Designing a minibinder for a bacterial DUF4476 domain-containing protein

The site considered here mixes aromatic and aliphatic side chains with acidic, basic and amide groups. A binder must cover the greasy parts while offering partners to the polar groups it takes away from water. The target is a bacterial DUF4476 domain-containing protein, and the starting design is a helical minibinder of 75 residues.

Target sequence: MRKMIPTLVAMFALMTSQAGELYVKINTTPGSYYATFENQAVYNNSGVFRFFELTGGHSNLLVRHQVSQQILANVYISVPYNRRVIGEINAYGQFVLIESQPLNYISWYAQQNPFVVQNHPGICPPMTHPIGMMSYQQLSEADYQAFLKHVEDEVFDSGKLATAQNFVKKTRMSAEQIKGIADEFTFDESRLKWAKFAYDYCYNPANYYKLDDSFTFWSNRNALKAYVANK

Starting binder: MSLEENFELADKFLALGENATPEEQKEAYYAAKRVVKHFQSSPEAPTPDEYRRLKNAFAVLKAFKKTPELRAVLQ

Structure prediction before any mutation:
């Protein structure tokens, strides 16, 4: 290698050291698949594929059955520098964005991995979300606190419930935010109505078990668990 | 080999650097590849500590990519 090559390699390394990550789950037929993205290939039967150390930009995600070679998905995806893009492949071979987050966000949040417990009790399958895993980042903490204040200002549980239901249709909330609203109600009946309604608008349903602490009576906790299990 | 054993082999190489024997270099390379492969396919995402160890595994692989003498050990 010539002396000029070390300088070029350093520039190339800087361009290729841009990090990105792509996490993909197949949400339909279990099976032995493989997925390719950039210069990486991942083979498994878990239906979960993670691509690390991506160069930033667009590339083709190709998902094929290992034996038949049938193409499940063939889609262009953008994974910008310093981003973790998380999504699913639906039954139609489309990539449905679940979330885009900074790489430094993975710390404790990764323990709630949306791909680990997708088929476990207490985890809402992606198909239970009314708008198919919206790509939007959800309600900011400041906007949430302003809305929570609005709910607090309602005098009766019926008013609080109507206000919250109308609002959540237009946004997406975390289970923790939904719990915070549930805690504003006086009666478990109202909390249960709210929790059942809001489930379809929750973007992290794996955390819905946290609402258990909002109920006074165990029978309402069990009613919510049964509702969630049937969704 | 267990995931923790692979983590340890990769970390050992990074700590030894130039003092690593050819066998330790080769072990670290394949351990790092196993770590990356594990998290590429695992149903569970890496925990914060595991993510740090995964980045160490990538540091091992990058060292091999940049260093012809290390790559020669794999031949």

None of these binders has been made or assayed, so every structure and binding effect is a prediction. Each mutant is built from and compared with the baseline, the best design so far. Mutations are always in the binder.

We begin with Tyr51→Val, in helix 3, which is predicted to bind much worse. The tyrosine packs against the target's Glu21 and hydrogen-bonds to it. Valine is short and has no hydroxyl, so it presumably can do neither job, although the calculation finds no reliable placement of this mutant to inspect.

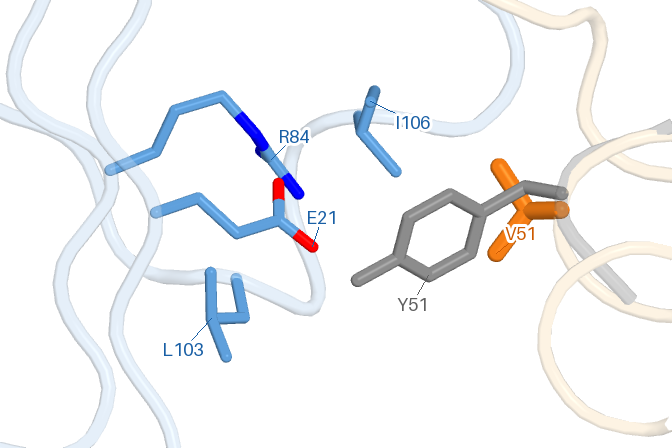
Tyr51→Val overlaid on the baseline pose near target Glu21 and Arg84, with the old side chain gray, the new one orange and target residues blue. Throughout, dashed lines are the polar contacts of just the one model drawn; the description keeps to bonds found in a majority of the models.

Gln40→Leu with Ser42→Tyr is strongly disfavored by the calculation. Binder Gln40, in helix 2, lies against target Val42 and Phe52, and both it and binder Ser42, in the following loop, hydrogen-bond through their backbones to target Arg50. The mutant's position is too uncertain to show which change does the harm.

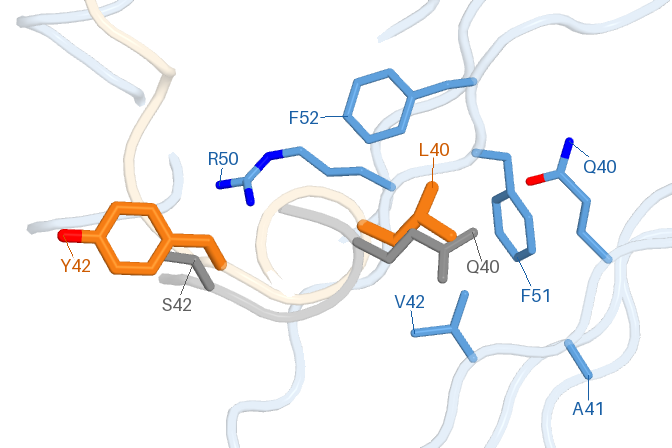
Gln40→Leu and Ser42→Tyr overlaid on the baseline pose near target Val42, Arg50 and Phe52.

Gln40→Tyr alone is predicted to bind far worse. The tyrosine keeps the glutamine's contacts and also packs against target Arg50. However, the binder shifts, and its Ser41 loses a hydrogen bond to target Asn44 while its Pro43 leaves target Ser46. The ring probably fits only at its neighbors' expense.

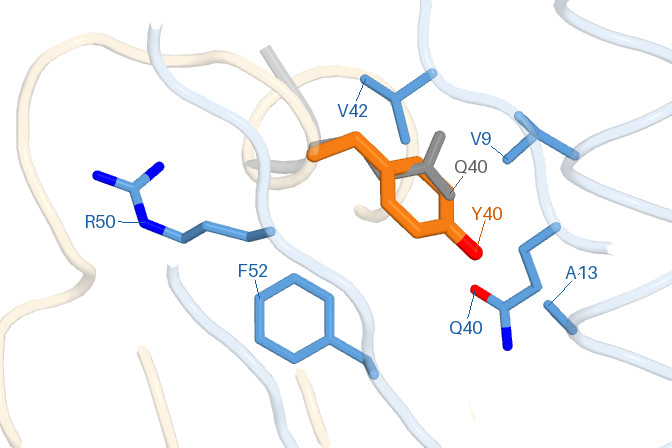
Gln40→Tyr near target Val42, Arg50 and Phe52, with the old binder overlaid on the new pose.

Ala45→Gly with Phe58→Leu is favored by the calculation, and both mutations enter the baseline. In the loop, alanine rests on target Ala110; after the binder moves, glycine instead makes backbone hydrogen bonds to target Pro114 and Gln118. Lacking a side chain may let the loop approach more closely. In helix 3, leucine keeps phenylalanine's contacts with target Phe52 and Glu53, and either change could contribute.

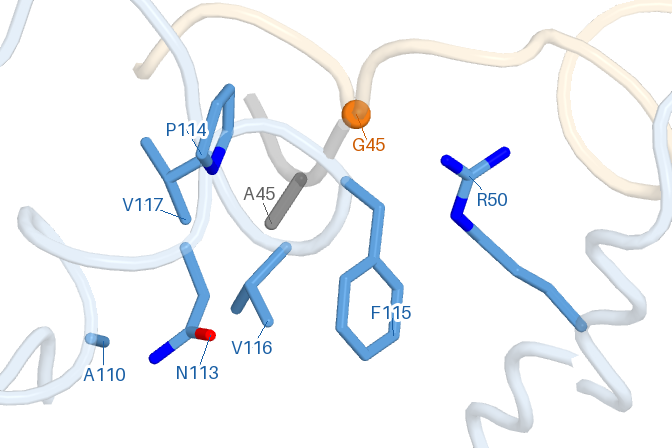
Ala45→Gly near target Ala110 and Pro114.

Gly45→Ala with Glu50→Asp is predicted to bind worse. The binder shifts, and the restored alanine only grazes target Arg50, without glycine's hydrogen bonds. Binder Glu50 just reaches target Gln118, while the shorter aspartate has no lasting contact. This fits a preference for glycine, though the second mutation prevents a clean test.

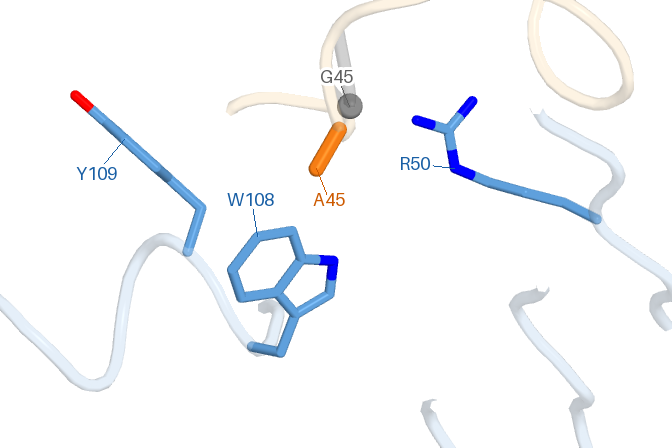
Gly45→Ala near target Arg50, with the old binder overlaid on the new pose.

The calculation heavily disfavors Ser41→Pro with Ala59→Val, and yields no dependable binding arrangement. Binder Ser41 hydrogen-bonds to target Asn44 and, through its backbone, to Ser46, whereas Ala59 has no persistent contact. Proline lacks both a hydroxyl and a backbone NH and can distort helices, making it the likelier cause.

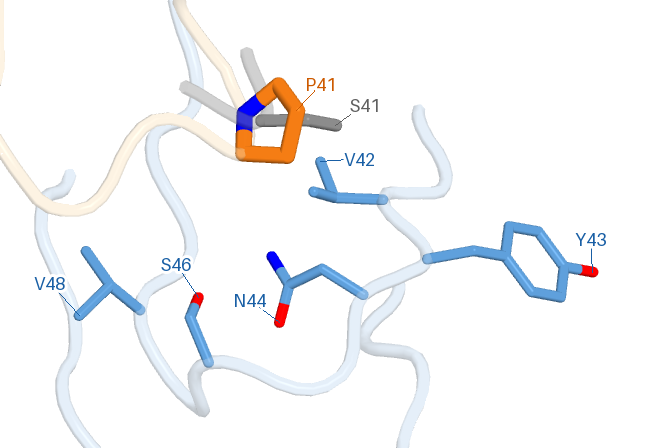
Ser41→Pro near target Asn44 and Ser46.

Pro43→Leu with Val60→Leu is predicted to bind better, and both are carried forward. Leu43 packs on target Ser46 as proline does, and position 60 has no regular target contact with either side chain. The binder resettles, and its Ser42 gains a side-chain hydrogen bond to target Arg50. Removing proline's backbone constraint may permit this adjustment.

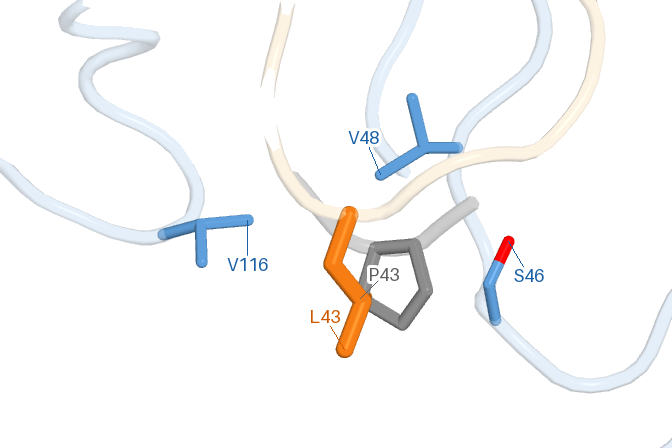
Pro43→Leu near target Ser46 and Val48.

Leu43→Met with Tyr51→Glu is disfavored by the calculation. Methionine preserves the contact with target Ser46. In this baseline, Tyr51 packs against and hydrogen-bonds to both Glu21 and Arg84 of the target, while glutamate offers only a salt bridge to Arg84. That bridge probably cannot repay the lost packing and a negative charge near Glu21.

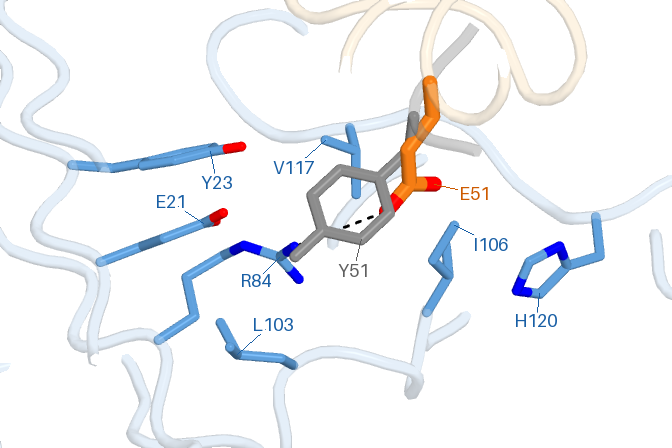
Tyr51→Glu near target Glu21 and Arg84.

Lys55→Arg with Leu58→Glu is predicted to bind much worse. Lysine's salt bridge to target Glu53 disappears, and arginine, despite its equal charge, finds no stable partner. Glu58 still lies against target Phe52 and Glu53, placing an acid beside a hydrophobic ring and another acid, which is likely costly. Binder Ser41 also loses its bond to target Asn44.

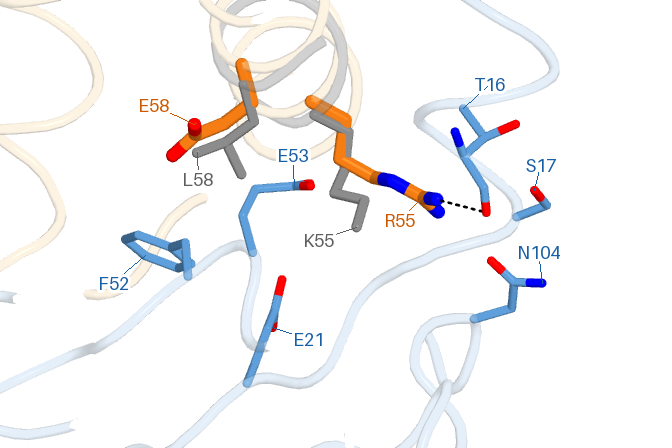
Lys55→Arg and Leu58→Glu near target Phe52 and Glu53.

Ala59→Trp leaves predicted binding essentially unchanged, and is not kept. Alanine now brushes target Phe12 and Thr16, while tryptophan packs against Leu8, Met11 and Met15 of the same helical stretch. There is apparently room for a large ring, but more hydrophobic contact need not bring a gain.

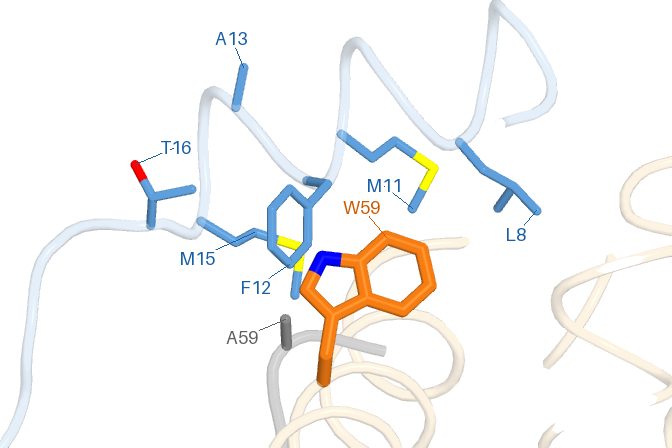
Ala59→Trp near target Leu8, Met11 and Met15.

Lys37→Gln, in helix 2, is favored by the calculation and joins the baseline. Neither side chain makes sustained contact with the target. Yet the binder moves, and its Leu43 gains packing against target Asn113 and Phe115 and a backbone hydrogen bond to Arg50. The effect seems indirect, and the contacts do not reveal why removing this charge produces it.

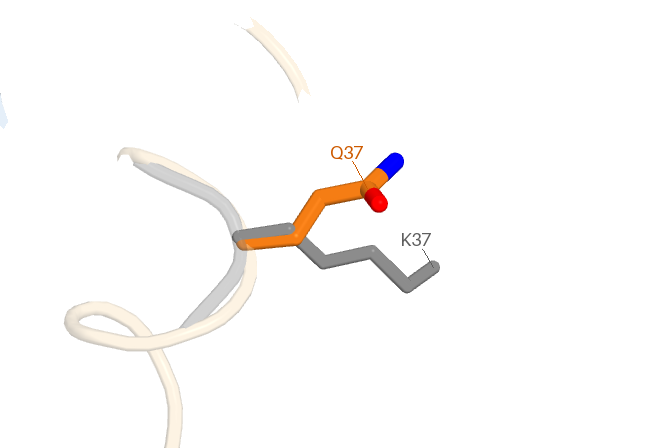
Lys37→Gln, with no target residue close enough to draw.

Ala15→Trp with Glu44→His is predicted to bind worse. Position 15, in helix 1, has no consistent target contact before or after. Binder Glu44 packs on target Asn113 and bonds through its backbone to Arg50, which histidine merely skims. As the binder shifts, its Leu43 leaves target Asn113 and Phe115, and its Pro48 leaves Gln111. A dislodged loop is a plausible explanation.

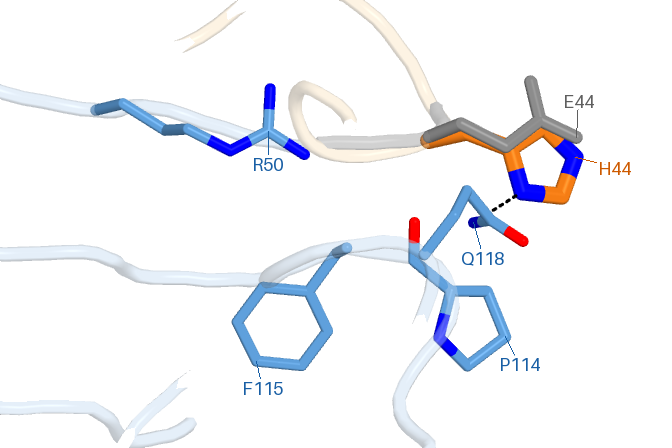
Glu44→His near target Arg50 and Phe115, with the old binder overlaid on the new pose.

Ser41→Gln with Lys62→Trp is strongly disfavored by the calculation. Glutamine still touches target Asn44 but lacks serine's hydrogen bond to it. Tryptophan packs on target Phe12 and Thr16, giving up lysine's salt bridge to Glu53 and its packing and hydrogen bond at Met15. The binder's loop slides from target Asn113 and Phe115 toward Pro114 and Gln118. The new contacts apparently cannot make up for the losses.

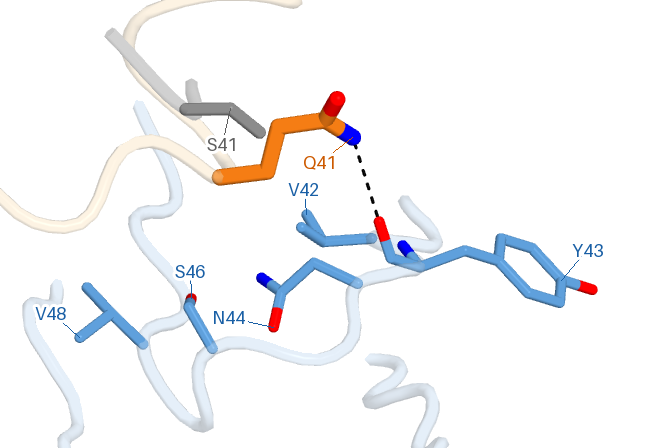
Ser41→Gln near target Asn44 and Ser46.

Leu43→Ala with Leu58→Phe is predicted to bind far worse. Alanine keeps the backbone bond to target Arg50 but no longer reaches Asn113 or Phe115, while phenylalanine has the same partners as Leu58. The binder shifts, breaking the contacts of its Ser41 hydroxyl, Glu44 and Gly45 with target Asn44, Asn113 and Gln111, respectively. Leu43 may brace the loop, though the bulkier Phe58 could share the blame.

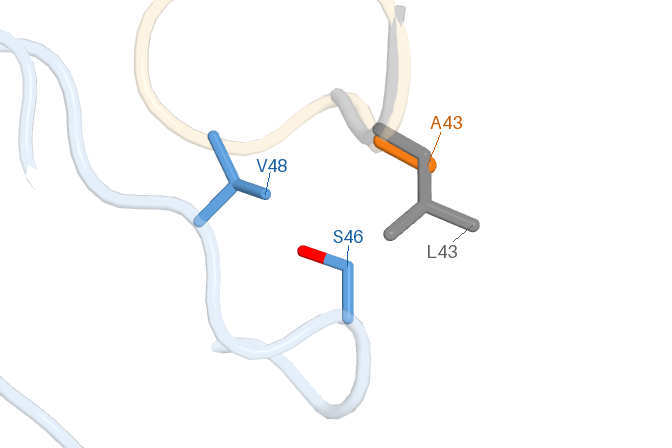
Leu43→Ala near target Ser46 and Val48, with the old binder overlaid on the new pose.

The calculation disfavors Leu43→Gln with Pro48→Glu. Glutamine gains a hydrogen bond to the backbone of target Ser46 but gives up packing on Asn113 and Phe115. Proline, at the start of helix 3, sits against target Ile106 and Gln111, which glutamate hardly reaches. Binder Glu44 and Gly45 again lose their hold on target Asn113 and Gln111, suggesting that nonpolar packing helps seat the loop.

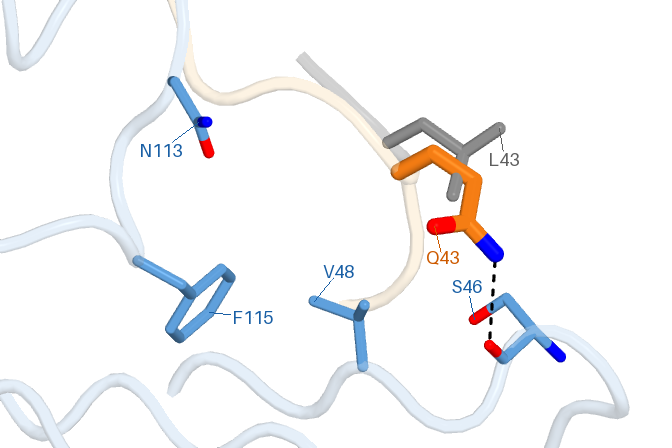
Leu43→Gln near target Ser46, Asn113 and Phe115.

The best design overall carries Lys37→Gln, Pro43→Leu, Ala45→Gly, Phe58→Leu and Val60→Leu. It is predicted to bind far better than the start, and its interface is modelled with confidence.

Final binder: MSLEENFELADKFLALGENATPEEQKEAYYAAKRVVQHFQSSLEGPTPDEYRRLKNALALLKAFKKTPELRAVLQ

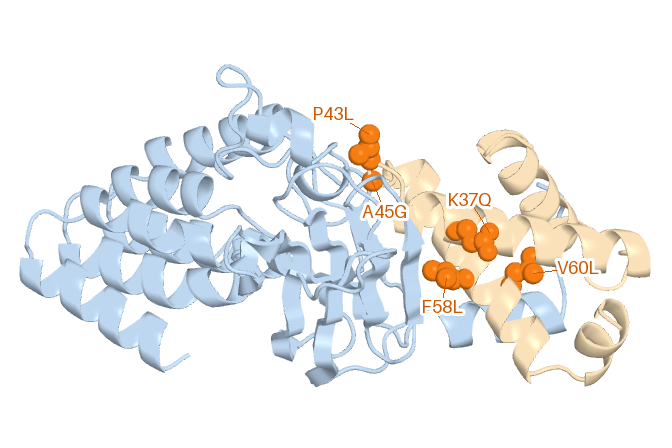
The final complex, with the target pale blue, the binder pale orange and side chains that differ from the start as orange spheres.

The predictions favor a binder whose helix 2 end and adjoining loop wrap target Arg50 in hydrogen bonds, mostly from the backbone. In that segment they favor Gln40 against target Val42 and Phe52, a small hydroxyl at 41 for Asn44, leucine at 43 against Asn113 and Phe115, Glu44 beside Asn113, and glycine at 45 for a backbone bond to Gln111. Away from the contact surface, glutamine is preferred to lysine at 37.

Along helix 3, they favor Pro48 against target Ile106, a tyrosine at 51 spanning Glu21 and Arg84, leucine at 58 on Phe52, and lysines at 55 and 62 pairing with Glu53. Many of these preferences come from paired mutations and remain inferences. The calculations argue against bulk at 40, proline at 41, small or polar side chains at 43, an acid at 51 or 58, and giving up established hydrogen bonds and salt bridges for a larger ring.